The target was a putative lipoprotein from Magnetospirillum.

Target sequence: MTRIASVVLFAILAACAPRPEAEPVVVELVFGLSTGRGGDVAAGNWESFLNDVLVRKSPGFTVMDCQGGWMSDGAVVRERCKYVIVMTDRAGLPALAEAVNAYRRRFDQDSVLWMERPCPPDQCRFETGPVLP

Starting antibody Fv, with VH and VL each numbered sequentially: VH: DVQLQESGPSLVKPSQTLSLTCSVTGDSITSHGWSWIRKFPGNRLEYMGYVSRDGYTFYNPSLKSRISITRDTSKNQYYLDLNSVTTEDTATYYCANGKLIYWGQGTLVTVSA VL: DIVLTQSPATLSVTPGNSVSLSCRASQSVDKRLHWYQQKSHESPRLLIKFASVRLSGIPSRFSGSGSGTDFTLSINSVETEDFGMYFCQQTSGELVTFGGGTKLEIK

This is the structural model for those sequences.
Amino acid sequence: MTRIASVVLFAILAACAPRPEAEPVVVELVFGLSTGRGGDVAAGNWESFLNDVLVRKSPGFTVMDCQGGWMSDGAVVRERCKYVIVMTDRAGLPALAEAVNAYRRRFDQDSVLWMERPCPPDQCRFETGPVLP
Amino acid sequence: DVQLQESGPSLVKPSQTLSLTCSVTGDSITSHGWSWIRKFPGNRLEYMGYVSRDGYTFYNPSLKSRISITRDTSKNQYYLDLNSVTTEDTATYYCANGKLIYWGQGTLVTVSA
Amino acid sequence: DIVLTQSPATLSVTPGNSVSLSCRASQSVDKRLHWYQQKSHESPRLLIKFASVRLSGIPSRFSGSGSGTDFTLSINSVETEDFGMYFCQQTSGELVTFGGGTKLEIK
């Protein structure tokens, strides 16, 4: 008579494993401010995207103005941009990606620069007290 | 190949609404943004407005109180409505893609009593 | 609004000669200045983007130069199919605007 007694052991151990702790992820985003029509994204339209989309899809962010440049068919092209820093975790990345995709669709962008760095909590944190040497 | 074709009335009376249709073939209108431009007698070009693939609109501030750009994705068409026209709205109207590379043939609209 | 002033308004030329068309902006547009051609009974056609970048399929006799406020479209050895209207357009401001045009006609 055949005995198959240990088939469930792996599943039980997986169910009992501690949940992985969320590791901070810093995402740096560069949003180009040229539209699909070629003119710039108006300040009000950027603010609308920020308040209606990005605020709802991230735990918080910092926004800075920037300028970018690239070669296009032998000429330097310059574009105003917004540089956005988000500290989130792996569970938060899909929502942030949705915000980026909404921006791309709304303003006909081919791409948004997405840079992510996993960051240990002792290196990426909000300091709530005095910063000491 | 993407092709655009304007259609609508060639004559509109003052104070009425000018309504034009752009029919797009060769691509879905939800894949790109689309523009309306007009050329006045005397060859002056004016950018009128734009609708993005996400339905976001931009309008020339000089027209903002009178202009509306809308879409019907099931017909693959987008539309221009210009309210309260005057004889100064007599022009050739063009639909075009967002980057203004692909243009329709243009349609002359005369505003006259 | 950024105003683009094109000169001359009309330019008469014998085929085979070279010409230059001027576009001046009311404020700097950097290199975000583009050139269109419109022949009789046709729609506008983009020739040059970003001041100097010729689109694919545009003859090499067309060239553009300039940055900031002063821009030039040059046509080396004008051909009969080149006659028509030429417009500059800027995309630096929130509202894209066009110049008043230069008519290129046979002398």

All structures and effects described here came from computational predictions assessed at the binding interface, and none was measured.

## Mutant 1

VH Y50W/R53Q combined with VL V53T/S92W was expected to enhance affinity. In CDR-L3, VL S92 had only grazed target D40, whereas the tryptophan lay against target R80 and formed a backbone hydrogen bond with it. VL T53 exchanged packing on target D73 for a hydrogen bond to target S72. VL D30 also gained a salt bridge to target R78, while VL K49 lost one to target D73.

In CDR-H2, VH W50 kept contact with target R37 and reached F107, but gave up G36 and the tyrosine's hydrogen bond to D108. VH Q53 still touched target R105 and replaced the salt bridge to D108 with a hydrogen bond, losing the bonds to the target backbone. The broad indole rings may have outweighed these losses, although no mutation was tested alone. This mutant became the template.

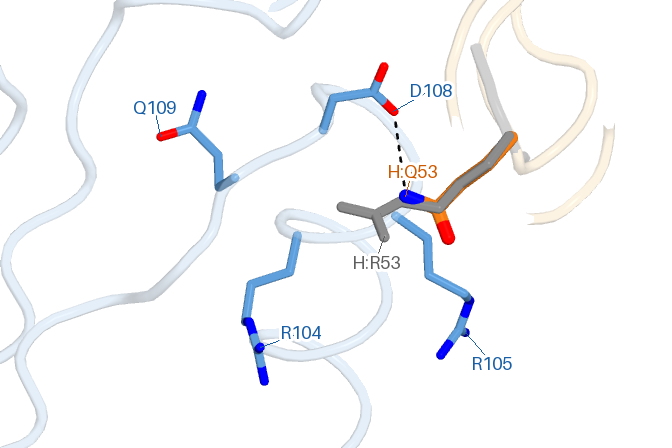
VH R53Q near target R104, R105, D108 and Q109, with the old side chain in gray, the new one in orange and target residues in blue. These views use one predicted model apiece and draw its polar contacts as dashes; the text goes by what most predictions agree on, which may be fewer bonds.

## Mutant 2

VH Y56V with VL D30I/V96D was expected to be a far weaker binder than the template. No reliable complex was predicted, so only the former contacts could be interpreted. VH Y56 had hydrogen-bonded to target N45 and covered R106 and F107, and VL D30 had paired with target R78. Aliphatic replacements could supply neither polar interaction, and VL D96 added a charge near the target's R37–G39 loop. Any of these might have contributed.

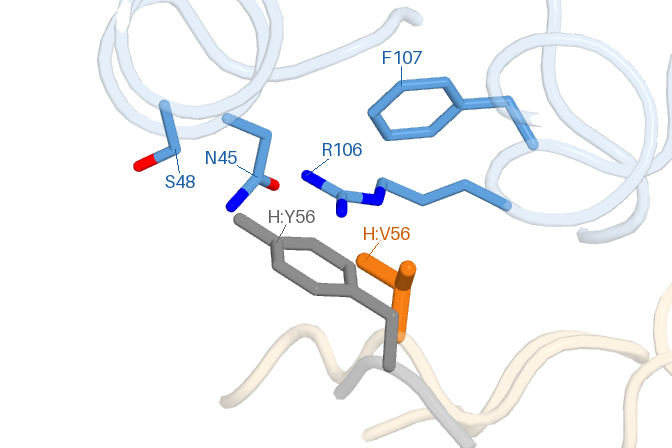
VH Y56V laid onto the template's pose, with target N45, S48, R106 and F107.

## Mutant 3

A large reduction in affinity was expected for VH D54E/G98N with VL E94L, and its binding mode was uncertain. In the template, VH D54 formed a salt bridge with target R105, VH G98 shared a backbone hydrogen bond with target R37, and VL E94 bonded to the backbone of target A43. Leucine could not make a side-chain hydrogen bond, but its effect was inseparable from those of the two larger VH residues.

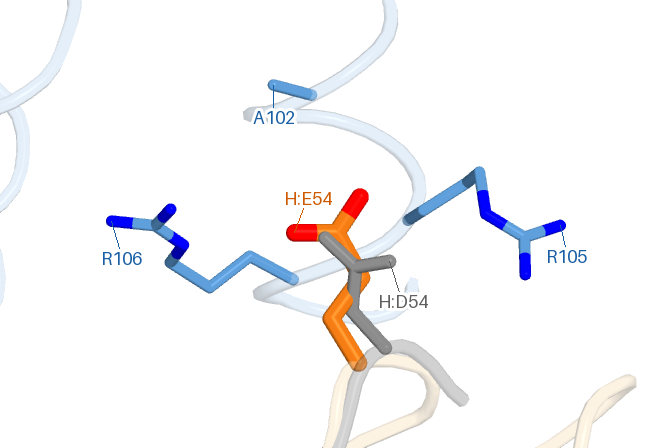
VH D54E beside target A102, R105 and R106.

## Mutant 4

VL V96F, in CDR-L3, was expected to reduce affinity. Valine had made only marginal contact with target R37 and G39, whereas phenylalanine packed along R37, G38 and G39. Elsewhere, VH W50 gained contacts, but VH Q53 lost its hold on target R105 and D108. The bulky ring may have been accommodated by shifting the target against CDR-H2, so that more local contact did not give a better overall fit.

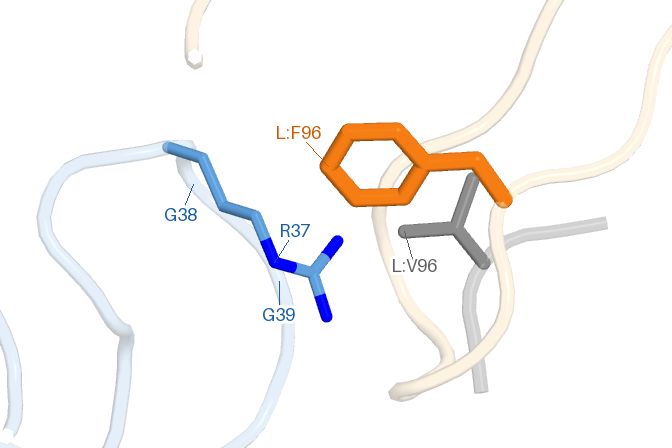
VL V96F with target R37, G38 and G39.

## Mutant 5

Combining VH G33D/Y56R with VL F50W was expected to reduce affinity sharply, and the Fv could not be placed with confidence. The backbone of VH G33 had bonded to target D108, and VH Y56 had rested on target R106, so both mutations risked bringing like charges together. VL F50W enlarged a ring already seated on target W70 and V77. Repulsion and crowding were both plausible, but neither was isolated.

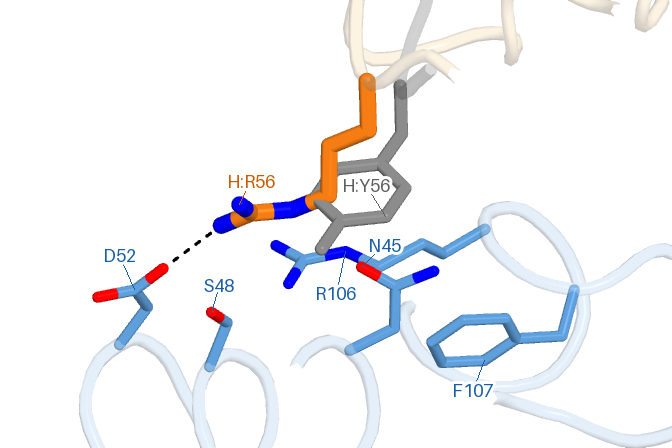
VH Y56R among target N45, S48, D52, R106 and F107.

## Mutant 6

VL F50L was expected to leave affinity about the same. This CDR-L2 leucine retained the contact with target V77 but lost W70, while new hydrogen bonds joined VH Q53 to the backbone of target R105 and VL T53 to target D73. A smaller hydrophobic side chain apparently sufficed against these strands. The template kept its phenylalanine.

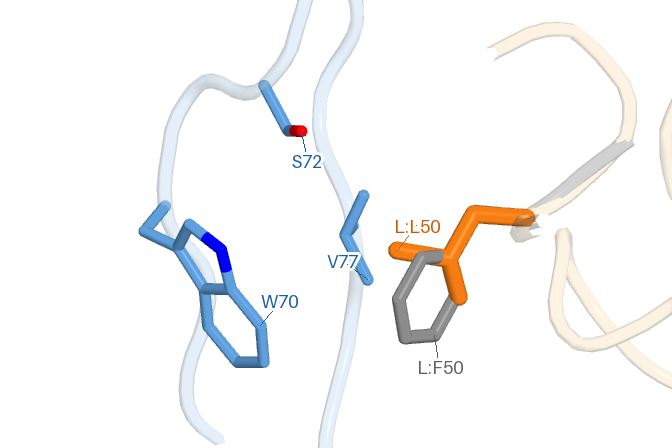
VL F50L beside target W70, S72 and V77.

## Mutant 7

No appreciable change in affinity was expected from VL S52A. Serine and alanine both merely brushed target D73, suggesting that the hydroxyl contributed little at this edge of CDR-L2. A contact between framework residue VH Y47 and target R37 disappeared without evident cost. The mutation was not retained.

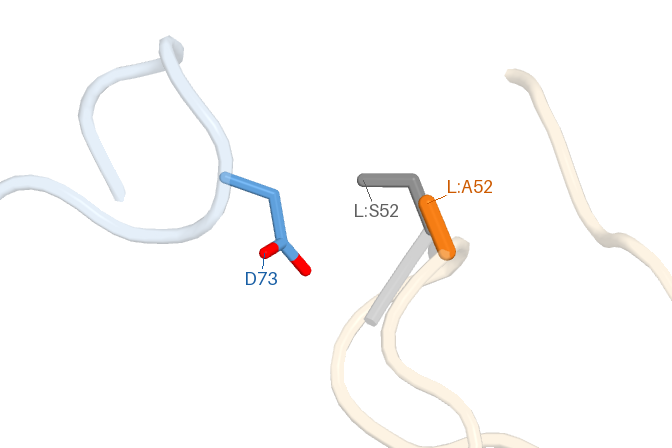
VL S52A next to target D73.

## Mutant 8

The VL V96T mutant was expected to be a stronger binder. Where valine had scarcely reached the target, threonine packed against target R37 and G38 and hydrogen-bonded to the R37 backbone. Threonine is close to valine in shape but carries a hydroxyl, which probably suited the accessible backbone of this glycine-rich loop without the bulk of phenylalanine.

Target R37 also changed partners, leaving VH Y47 and W50 for VH L100 and VL H34, and VH G33 lost its bond to target D108. This mutant became the new template.

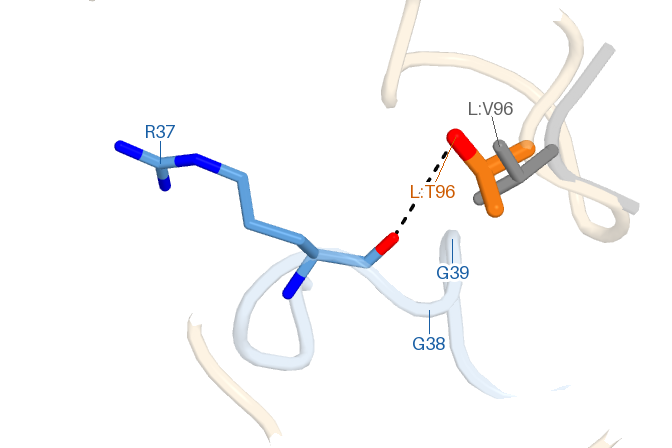
VL V96T with target R37, G38 and G39.

## Mutant 9

With VH I101V, expected affinity was essentially unchanged. Neither side chain at this CDR-H3 position made a persistent contact with the target, consistent with little consequence from removing one carbon. VL R32 gained hydrogen bonds to target S34 and the R78 backbone, but these brought no clear advantage, and the template stood.

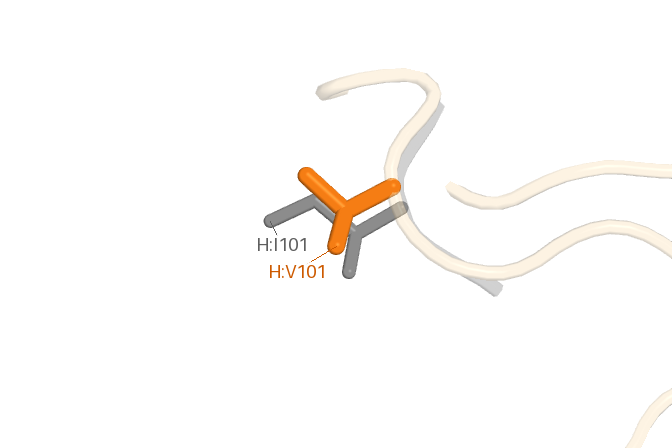
VH I101V, with no target residue close enough to be drawn.

## Mutant 10

VH S52E was expected to reduce affinity greatly. Like serine, the glutamate packed against target R106, and it added a salt bridge to target R37. However, its carboxylate lay close to target D108, and R37 lost its contacts with VH L100, VL H34 and VL Q89. Charge repulsion and the disturbance around R37 probably cost more than the new ion pair returned.

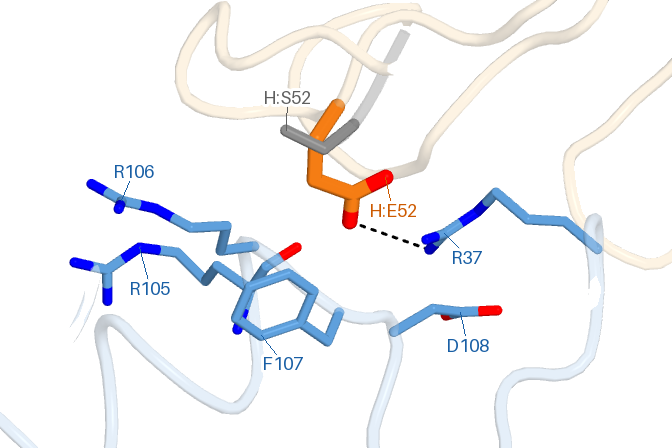
VH S52E among target R37, R105, R106, F107 and D108.

## Mutant 11

VL T96D was expected to give a much weaker binder. Threonine had packed on target R37 and G38 and bonded to the R37 backbone, but aspartate yielded no dependable model of the complex. Despite the nearby arginine, the site apparently did not compensate for removing a carboxylate from water. The result also suggested that VL D96 could have contributed to the outcome of mutant 2.

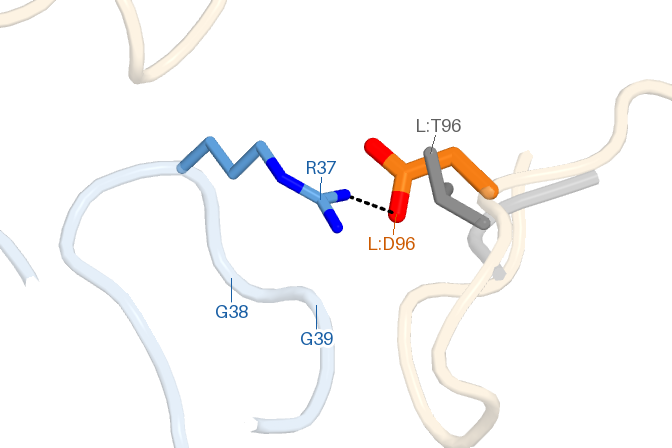
VL T96D with target R37, G38 and G39.

## Mutant 12

The VH F58G mutant was expected to bind about as well as the template. Removing this CDR-H2 ring reduced packing on target N45 and F107 to a glancing contact with N45. Other contacts were redistributed: VH W50 replaced VH L100 against target R37, and VH K99 gained a backbone hydrogen bond with target G36. Either the ring contributed little or these adjustments offset its loss. The mutation was not carried forward.

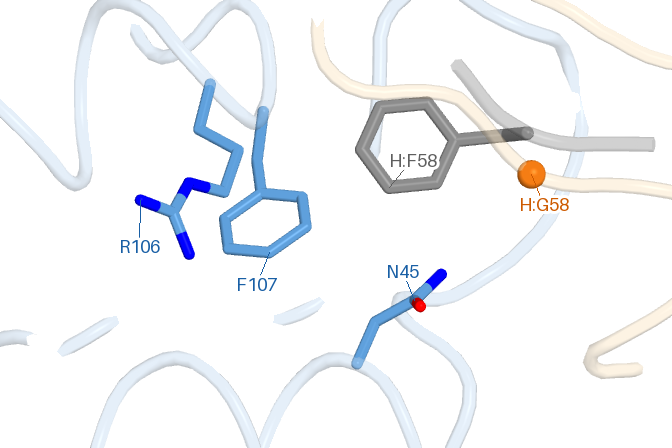
VH F58G near target N45, R106 and F107.

## Mutant 13

VH D54E/Y56K with VL R32N was expected to lower affinity substantially, and no convincing bound arrangement emerged. VL R32 had formed a salt bridge with target D40 that neutral asparagine could not preserve. VH D54 and Y56 had both lain against target R106, where lysine would introduce a like charge. As in mutant 3, the effect of VH D54E itself remained unresolved.

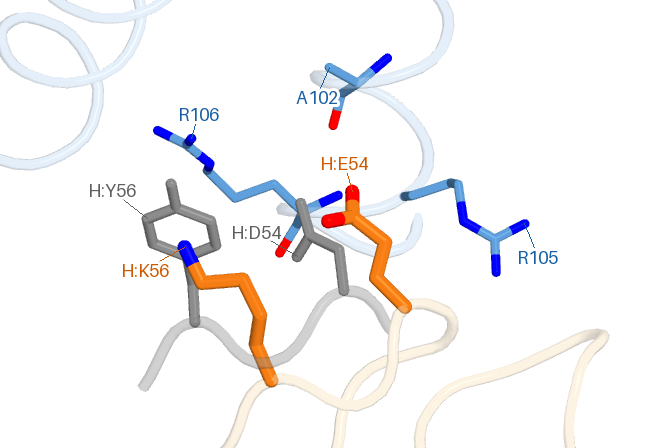
VH D54E/Y56K beside target A102, R105 and R106.

## Mutant 14

A far weaker binder was expected from VH Y56E with VL D30E/T91W/G93S. The new contacts could not be modelled reliably. In the template, VL T91 touched target R37 and VL G93 shared a backbone hydrogen bond with target D40, so larger residues may have crowded this close approach. The mutant also removed the VH Y56 ring from target R106 and lengthened the acidic partner of target R78, leaving several possible causes.

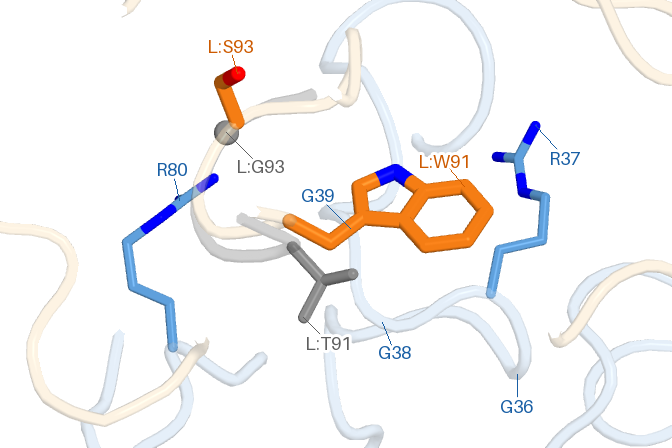
VL T91W/G93S with target G36, R37, G38, G39 and R80.

## Mutant 15

VH H32N/G98Q with VL H34L was expected to enhance affinity. VH residue 32 had no stable target contact before or after mutation. VH G98 had bonded to the backbone of target R37, whereas glutamine lightly touched target R106, F107 and D108. VL L34 packed against target R37, as histidine had.

Further changes appeared elsewhere. The backbone of VH T57 bonded to target N45, VH F58 reached target A42, and VH K99 met target D108, while VL T96 lost its hydrogen bond and packing with target R37. The gain may have reflected a resettling of the interface, but the contacts did not single out a cause. All three mutations entered the template.

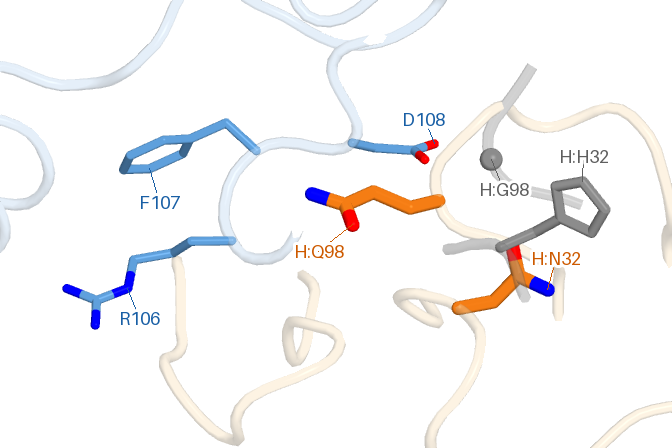
VH H32N/G98Q with target R106, F107 and D108.

## Mutant 16

VH W50L/Q53T/L100Q with VL T91R was expected to reduce affinity severely, and its position on the target was unresolved. VH W50 had covered target N45 and F107, and VH Q53 had touched target R105, so the smaller replacements probably offered less packing. VH L100 and VL T91 had both contacted target R37. Making the former polar and the latter long and positively charged may have disrupted the site holding that arginine.

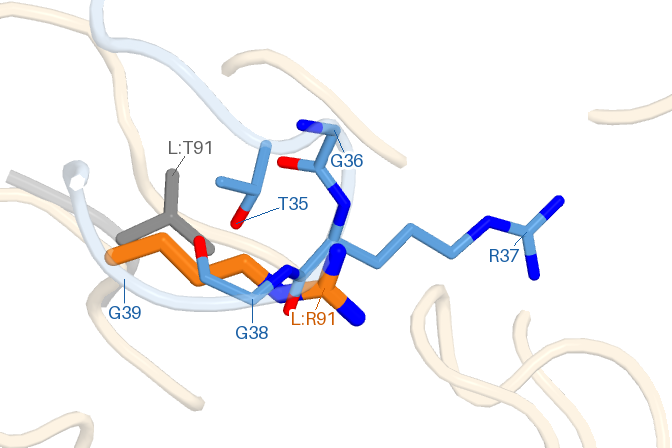
VL T91R laid onto the template's pose, with target T35, G36, R37, G38 and G39.

## Mutant 17

VH D54S with VL L34D/F50Y/G93P was expected to be a much weaker binder, and it gave no trustworthy bound structure. Proline restricts the backbone and lacks an amide hydrogen, which may have compromised the bond between VL G93 and target D40. VH D54S removed the charge paired with target R106, VL L34D replaced a nonpolar contact with target R37, and VL F50Y added a hydroxyl near target W70 and V77. Their separate effects could not be determined.

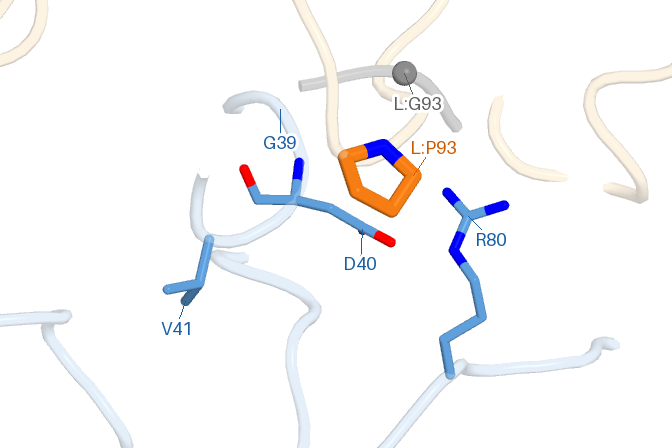
VL G93P laid onto the template's pose, with target G39, D40, V41 and R80.

## The resulting design and the target's preferences

The best design overall was mutant 15, which carried VH H32N/Y50W/R53Q/G98Q and VL H34L/V53T/S92W/V96T. Its interface was predicted with confidence, and it was expected to be a far stronger binder than the starting Fv.

Final sequences: VH: DVQLQESGPSLVKPSQTLSLTCSVTGDSITSNGWSWIRKFPGNRLEYMGWVSQDGYTFYNPSLKSRISITRDTSKNQYYLDLNSVTTEDTATYYCANQKLIYWGQGTLVTVSA VL: DIVLTQSPATLSVTPGNSVSLSCRASQSVDKRLLWYQQKSHESPRLLIKFASTRLSGIPSRFSGSGSGTDFTLSINSVETEDFGMYFCQQTWGELTTFGGGTKLEIK

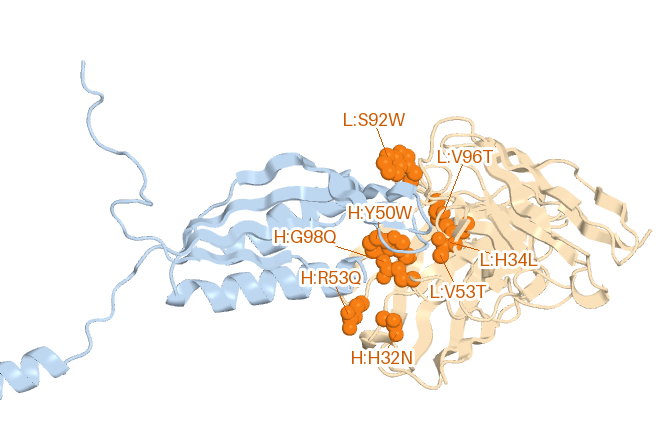
The whole final complex, with the target in pale blue, the binder in pale orange and side chains that differ from the start as orange spheres.

The predictions favored a close, uncharged site for target R37 and G38, formed by leucines at VH 100, VL 34 and VL 46 together with VL Q89, T91 and T96. The clearest evidence came from VL 96, where small, polar threonine was preferred to valine, although its hydrogen bond did not persist in the final model. Alongside this site, VL R32 supplied a positive charge for target D40, VL G93 bonded to that residue's backbone, and VL E94 met target A42 and A43.

On the target's helices, the favored design placed aromatic VH W50 against N45 and F107, while VH Y56 packed on target R106 and bonded to target D52. Small VH S52 and acidic VH D54 also met target R106, and VH Q53 met R105. On the strands, acidic VL D30 and aromatic VL W92 engaged target R78, with the tryptophan extending to R80, and VL T53 bonded to target S72. Either phenylalanine or leucine served at VL 50 against target V77. Many of these preferences rested on modelled contacts and combined mutations, and were correspondingly less certain.

The predictions argued most directly against glutamate at VH 52 and against aspartate or, less strongly, phenylalanine at VL 96. Combinations that replaced VH Y56 or D54, or enlarged VL T91 or G93, were also disfavored, whereas VL S52A, VH F58G and VH I101V made little difference. Overall, they favored compact neutral residues around the target's R37 loop, with aromatic packing and complementary charges on either side.